Supplementary Note: Sequential substitutions in a 65-residue minibinder against a bacterial site-specific recombinase

The target is a site-specific recombinase from Bacteria, possibly only one domain of it. Every structure and outcome below is computed; no affinity has been measured, so each statement about binding is a prediction.

Target sequence: MQTGSESELEAEINIAAELIEDCINENAHVALDQTEYQKRYDALVARFDKAKGRQTEVTDLIAERKARKHQIESYLKELRSREPLTEFRETDWLAMVDYITVHSKDDIRVTFKDGTEIKA
Starting design: SSDELEVEFEDGYLKIKIKNPDNYRKAAEIIKIFLSGVELDEEEKEEALEELKELFLKVMNKPIQ

Modelled complex:
Amino acid sequence: MQTGSESELEAEINIAAELIEDCINENAHVALDQTEYQKRYDALVARFDKAKGRQTEVTDLIAERKARKHQIESYLKELRSREPLTEFRETDWLAMVDYITVHSKDDIRVTFKDGTEIKA
Amino acid sequence: SSDELEVEFEDGYLKIKIKNPDNYRKAAEIIKIFLSGVELDEEEKEEALEELKELFLKVMNKPIQ
């Protein structure tokens, strides 16, 4: 959804913008029926506005997800900094850890839900 | 439940996501088998679990860099 969908919307916005520019340039160089010109111009602008509106919706959704992620990260950071853990508790793991990545005996990494990665 | 333990292999590394406390022992065993290349006996399985617990505590107490 992030890069792929955003990329498709960006392409559509650029296409619609080019078609609008072409439409304006034709009207400037050719004697066109102004009623038909206006219809085509309005249709192209509507197409552009639709793509731009969709882009805004995607951008807002991404920003909202980032804000929610940040809130969770702040909570986890506070929890970790309050006092050292002296014993393993399964609830602490479930609350804090997203995943473990194992490359080798000497390269095991823990990625926390706040996005922090720490090498063991 | 195996539905709550997500395991992926990519380019020679292992990625594990634990979603259920019942899966810690199994995750520890998988990590140890991946690193050693051999099956574990019961003593080695218990050792793997303790090593995972120690790894968690070590990582949780490290300063963030």

In the starting model, the binder's second strand runs along a target strand, with backbone hydrogen bonds from Leu14 to target Val102 and from Ile16 to target Ile100. Helix 1 adds contacts to target Val102 and Glu90. Helix 2 covers an apolar surface that includes target Phe88, Trp93, Phe112 and Ile118. Each candidate below modifies the working design, which is the best design so far, and its substitutions are kept only if predicted binding improves.

1. The first candidate carries K15A/Y24W/M60R/K62N. In the working design, Lys15 (strand 2) lies against target Tyr99, and Tyr24 (helix 1) against target Phe88 and Glu90. On helix 2, Met60 contacts target Leu85, Met96 and Phe112, while Lys62 touches target Ile118 and hydrogen-bonds to the backbone of target Lys119. Predicted binding is reduced, and none of the four is carried forward. The model gives no reliable placement for the new side chains. One plausible contributor is the charge that M60R brings to an apolar site, but the four effects cannot be separated.

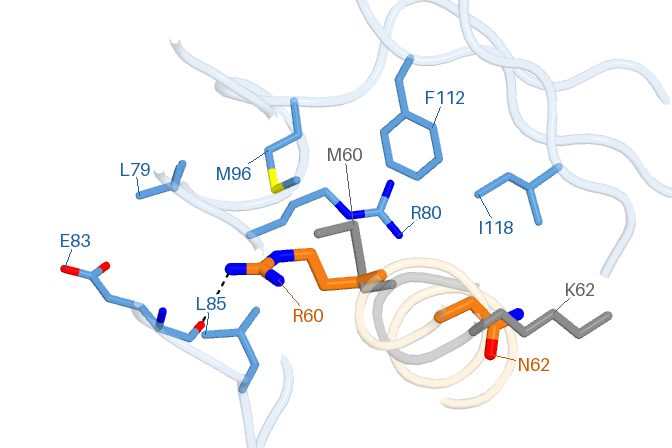
Close-up of M60R and K62N (old side chains gray, new ones orange, target residues blue), with target Leu85, Met96, Phe112 and Ile118 among those drawn. Only one of the repeated predictions is pictured each time, with dashes for its possible hydrogen bonds; the discussion ignores those that don't recur across predictions.

2. The next candidate combines F34Y/I64L. Phe34, on helix 1, contacts target Val102; Ile64, near the end of helix 2, contacts target Arg80. Predicted binding is improved, and both substitutions enter the working design. Tyr34 and Leu64 keep the same target partners, while Leu52 loses its contact with target Trp93. The listed contacts therefore do not explain the gain, nor do they show which substitution matters.

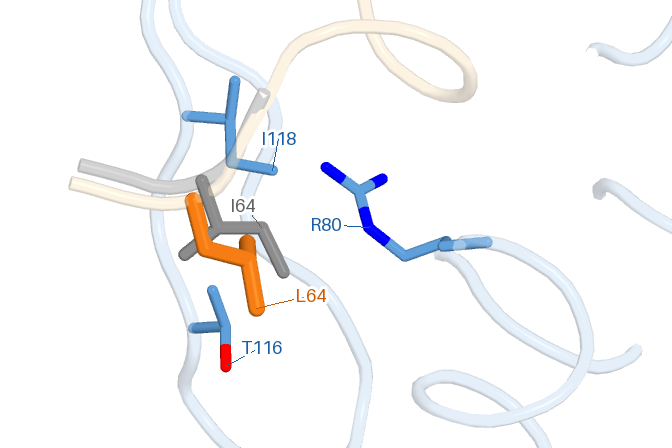
Close-up of I64L with target Arg80, Thr116 and Ile118.

3. V59A is tested alone. Val59, on helix 2, sits among target Val110, Phe112, Ile118 and Ala120. Predicted binding is reduced, and valine stays. Ala59 still reaches the first three residues but not Ala120, and contacts from neighboring Leu57, Lys58 and Lys62 are also lost. The smaller side chain probably fills this apolar site less well.

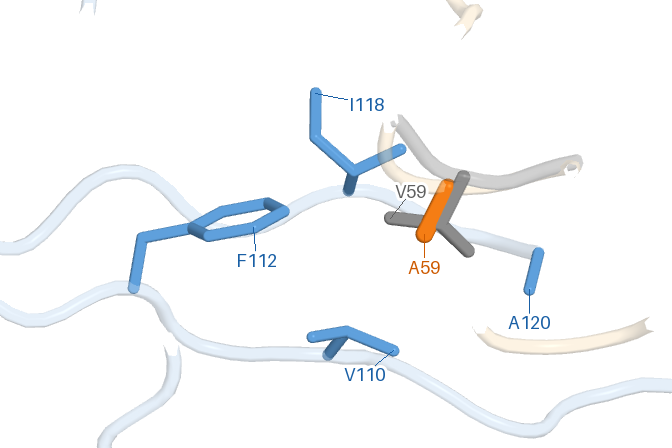
Close-up of V59A with target Val110, Phe112, Ile118 and Ala120.

4. This candidate joins G12T/P21Y/I31V/N61L. Gly12, in a loop, only grazes target His103; Pro21, in another loop, contacts target Glu90 and Leu94. Ile31 (helix 1) touches target Val102. Asn61 (helix 2) contacts target Pro84 and Leu85 and hydrogen-bonds to the backbone of Leu85. Predicted binding is greatly reduced, and the working design stands. No dependable pose emerges. Leucine cannot replace the side-chain hydrogen bond of Asn61, which may contribute, though the set leaves the cause open.

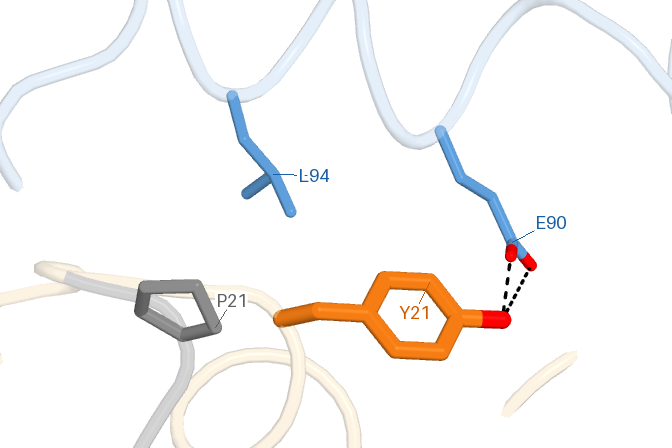
Close-up of P21Y with target Glu90 and Leu94.

5. F56Y is a single substitution on helix 2, where Phe56 contacts target Phe88, Asp92 and Trp93. Predicted binding is reduced, so phenylalanine remains. Tyr56 keeps Phe88 and Trp93 but loses Asp92, and nearby Leu57, Met60 and Asn61 each give up a contact. The added hydroxyl may be poorly suited to this largely aromatic, apolar site.

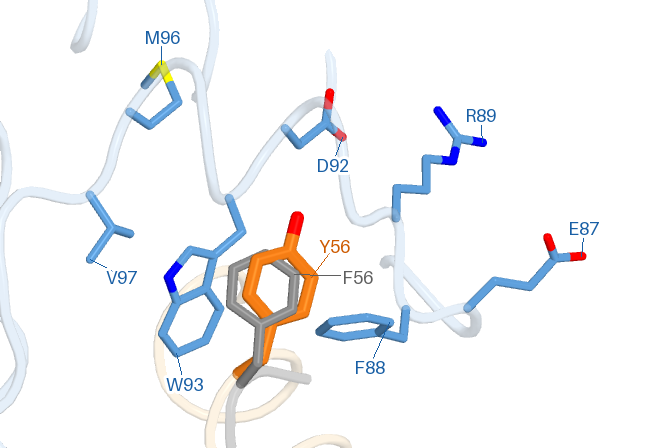
Close-up of F56Y with target Phe88, Asp92, Trp93, Met96 and Val97 among the residues drawn.

6. L35I/K62A changes both helices. Leu35 (helix 1) contacts target Val102, Ser104 and Lys105; Lys62 (helix 2) touches target Ile118 and hydrogen-bonds to the backbone of target Lys119 and Ala120. Predicted binding is reduced, and neither change is kept. Ile35 retains all three partners, whereas Ala62 only grazes Ile118 and has no side chain able to hydrogen-bond. That loss is the likelier cause, though the pair is not separated.

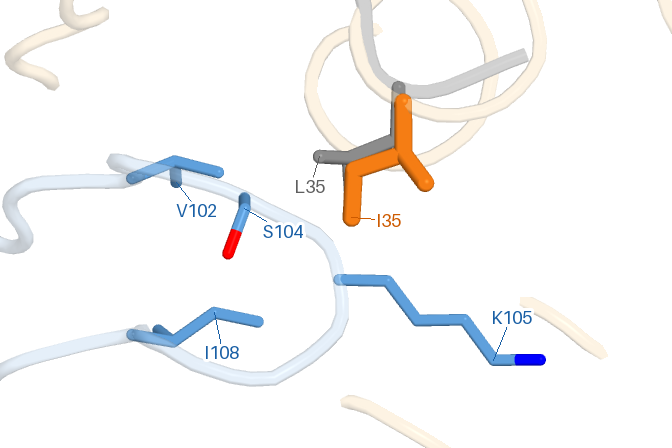
Close-up of L35I with target Val102, Ser104, Lys105 and Ile108.

7. K15R/P21Y/Y24A/L35I alters four positions. Lys15 lies against target Tyr99, Pro21 against target Glu90 and Leu94, and Leu35 against target Val102, Ser104 and Lys105. Tyr24 contacts target Phe88, Glu90 and Trp93 and hydrogen-bonds to the backbone of Glu90. Predicted binding is reduced, and the working design is unchanged. Arg15 gains a hydrogen bond to target Thr101, but Tyr21 loses Leu94, Ile35 loses Ser104, and Ala24 has no lasting target contact. Losing the aromatic ring and hydroxyl of Tyr24 may outweigh the gain, although the set does not isolate it.

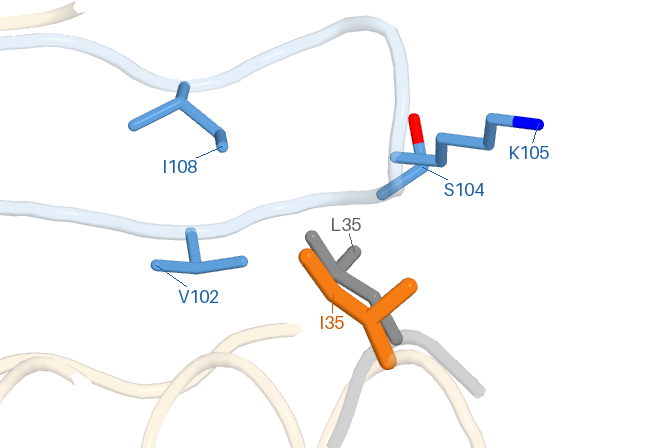
Close-up of L35I with target Val102, Ser104, Lys105 and Ile108.

8. L14P falls in strand 2, where Leu14 contacts target Val102 and shares a backbone hydrogen bond with it. Predicted binding is reduced, and leucine is retained. The model still shows Pro14 making both interactions, so the contacts alone do not account for the loss. Proline lacks the backbone N–H that strands normally use, which may make this edge less favorable.

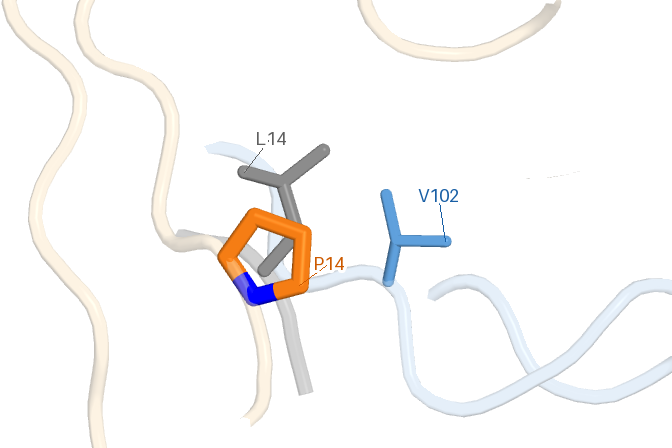
Close-up of L14P with target Val102.

9. F56L/V59W reshapes two helix 2 positions. Phe56 contacts target Phe88, Asp92 and Trp93; Val59 sits among target Val110, Phe112, Ile118 and Ala120. Predicted binding is greatly reduced, and both original residues stay. The model finds no trustworthy pose. Tryptophan is far larger than valine and may not fit, but the pair alone cannot settle which change does the harm.

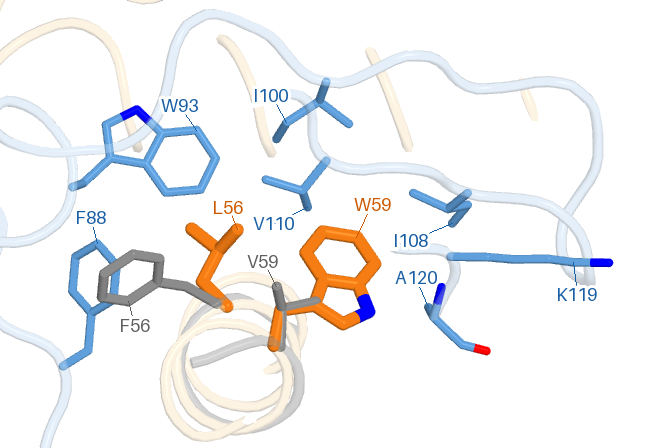
Close-up of V59W and F56L with target Phe88, Trp93, Val110 and Ala120 among the residues drawn.

10. N20D/F56V/M60I/L64I spans a loop and helix 2. Asn20 only brushes target Leu94. Phe56 contacts target Phe88, Asp92 and Trp93, Met60 contacts target Leu85, Met96 and Phe112, and Leu64 contacts target Arg80. Predicted binding is greatly reduced, and nothing is carried forward. Again the placement is unreliable. Replacing the ring of Phe56 with a small side chain may contribute, but it is one change among four.

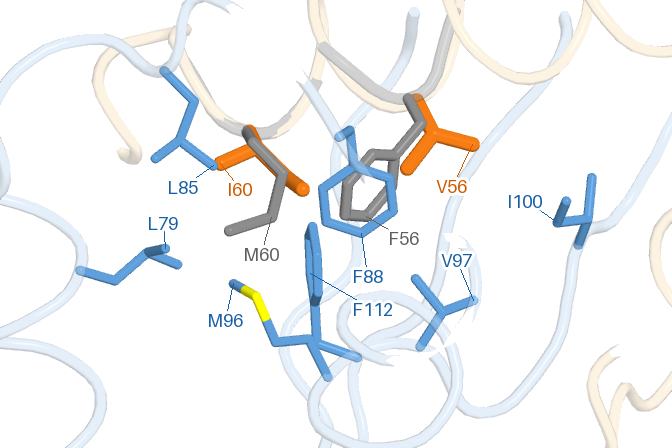
Close-up of M60I and F56V with target Leu85, Phe88, Met96 and Phe112 among the residues drawn.

11. F56L now stands alone, replacing the Phe56 that contacts target Phe88, Asp92 and Trp93. Predicted binding is reduced, less severely than when V59W accompanies it, and phenylalanine stays. Leu56 keeps Phe88 and Trp93 but loses Asp92, and Lys58 loses target Ala120. Leucine is apolar but not aromatic, so the ring itself probably matters beside these aromatic residues.

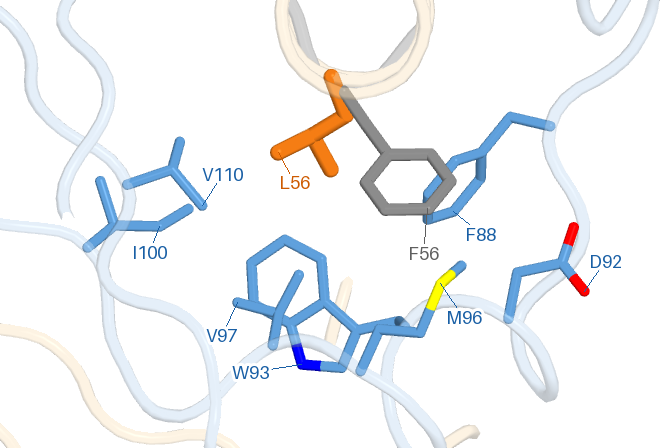
Close-up of F56L with target Phe88, Asp92, Trp93 and Met96 among the residues drawn.

12. I16M/K62F pairs a strand 2 change with one on helix 2. Ile16 shares a backbone hydrogen bond with target Ile100; Lys62 touches target Ile118 and hydrogen-bonds to the backbone of target Lys119 and Ala120. Predicted binding is reduced, and neither is adopted. Met16 keeps its backbone bond and adds a side-chain contact with Ile100. Phe62 still touches Ile118 but cannot make the side-chain hydrogen bonds, a likely cost.

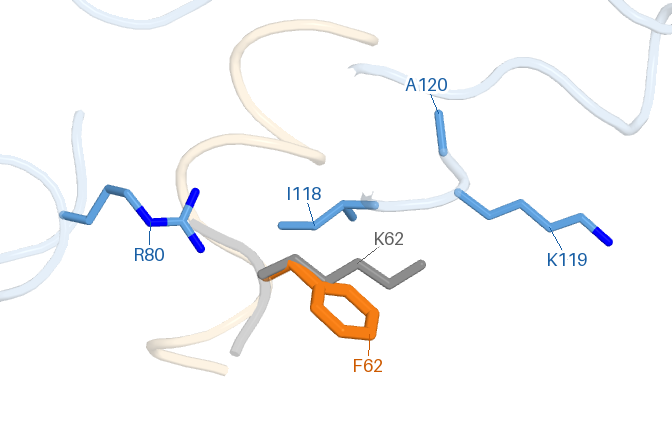
Close-up of K62F with target Arg80, Ile118, Lys119 and Ala120.

13. P63L acts near the end of helix 2, where Pro63 barely reaches target Arg80. Predicted binding is improved, and Leu63 joins the working design. It contacts target Leu76, Phe112 and Ile118, while Leu52 regains target Trp93 and Leu64 gains target Leu79 and Glu83. A larger, flexible apolar side chain probably suits this apolar surface.

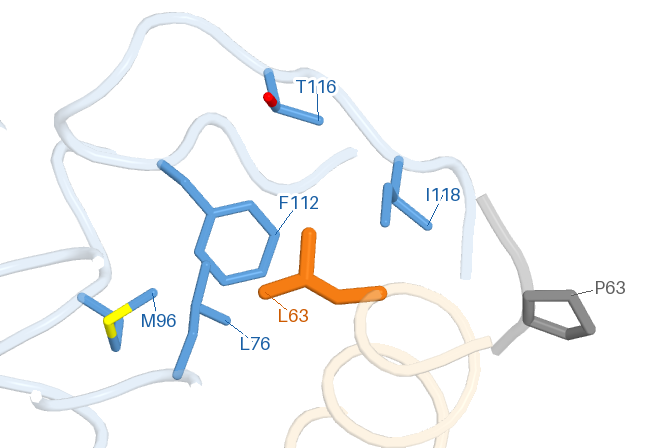
Close-up of P63L, with the old binder laid onto the new pose and target Leu76, Met96, Phe112, Thr116 and Ile118 drawn.

14. E54K reverses a charge on helix 2, at a position where Glu54 has no steady target contact. Predicted binding is essentially unchanged, and glutamate is kept. Lys54 makes no steady contact either, which fits the small effect.

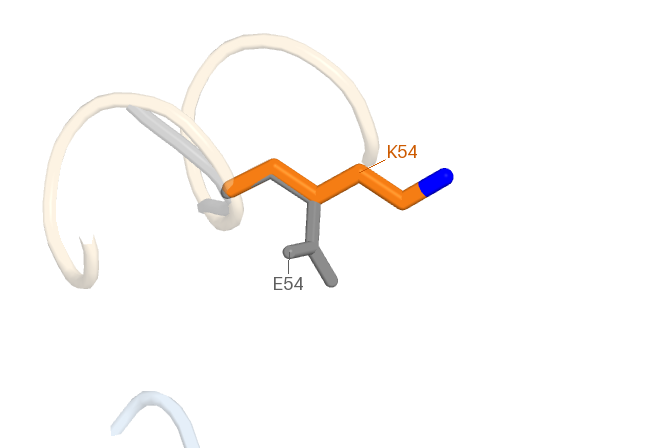
Close-up of E54K, where no target residue is close enough to be drawn.

15. L64Y replaces Leu64, which contacts target Leu79, Arg80, Glu83 and Leu85. Predicted binding is greatly reduced, and leucine remains. The whole pose shifts: Tyr64 only grazes target Met96, and Asn61 loses its hydrogen bond to the backbone of Leu85. The bulkier, more polar side chain probably cannot take leucine's place.

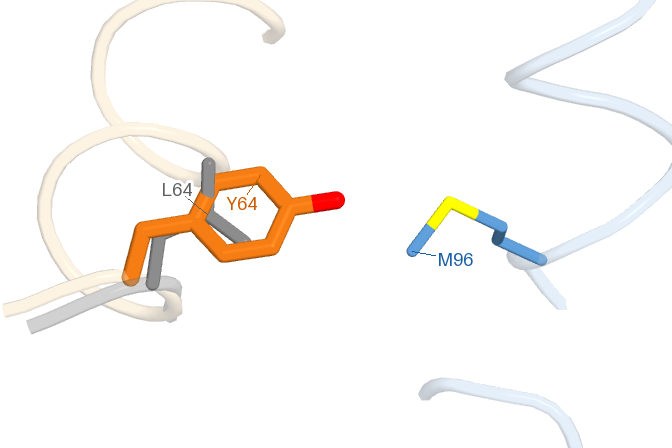
Close-up of L64Y, with the old binder laid onto the new pose and target Met96 drawn.

16. L14F/K17N/N20G/V59A combines four changes. Leu14 contacts target Val102 and shares a backbone hydrogen bond with it; Lys17 forms a salt bridge with target Asp98; Asn20 barely meets target Leu94; Val59 sits among target Val110, Phe112, Ile118 and Ala120. Predicted binding is improved, and all four enter the working design. Phe14 keeps both interactions with Val102, and Ile31 gains target Ile100. Asn17 loses the salt bridge, Ala59 loses Ala120, and Pro21 loses both its partners. The contacts do not explain the gain, and no single substitution can claim it, especially as V59A alone lowers predicted binding in an earlier background.

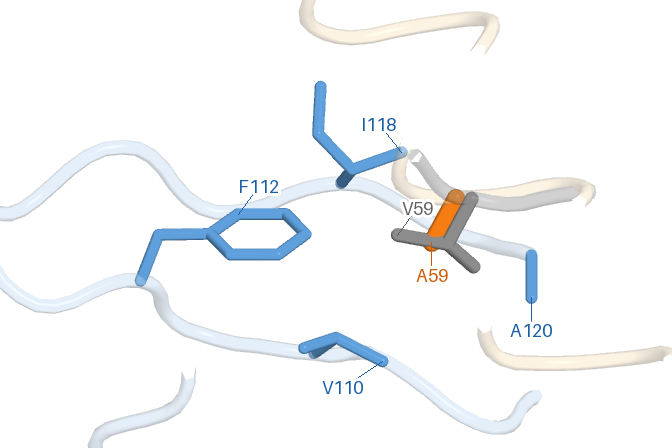
Close-up of V59A with target Val110, Phe112, Ile118 and Ala120.

The last working design is the best overall, with predicted binding far better than at the start. It carries L14F, K17N, N20G, F34Y, V59A, P63L and I64L.

Final design: SSDELEVEFEDGYFKINIKGPDNYRKAAEIIKIYLSGVELDEEEKEEALEELKELFLKAMNKLLQ

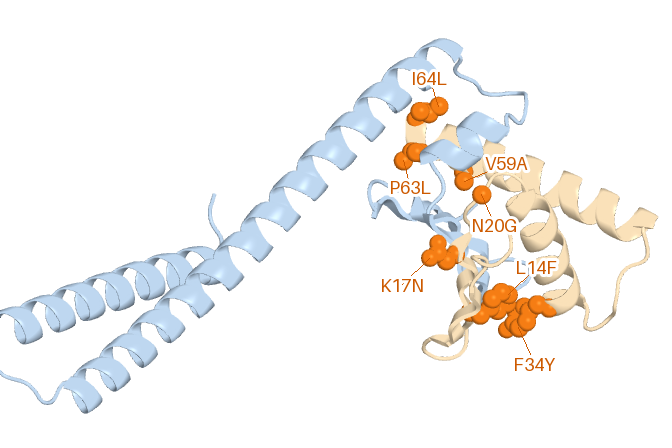
The whole final complex, target pale blue and binder pale orange, with the side chains that differ from the start shown as orange spheres.

What this target wants from a binder, as far as the predictions show, is an apolar helix beside a paired strand. On helix 2, position 56 favors phenylalanine: tyrosine and leucine each lower predicted binding alone, and valine appears only in a failing set. Leucine is favored at 63, facing target Phe112, and at 64, where tyrosine is strongly disfavored. Met60 suits its apolar surroundings, though its replacements were tested only in sets. Position 59 depends on context: alanine is unfavorable alone yet present in the best design, and tryptophan appears only in a strongly unfavorable pair. Polar side chains also have a place. Lys62 and Asn61 hydrogen-bond to the target backbone, and every set replacing either one is predicted to bind less well. On helix 1, Tyr24 and Leu35 are best kept, with the same caution about combined changes. In strand 2, the backbone pairing at 14 and 16 persists in the best design; position 14 accepts phenylalanine within a favorable set, while proline is disfavored. The salt bridge from Lys17 appears dispensable in that same set. The predictions advise against adding polarity or bulk to the apolar helix 2 surface without testing each change alone.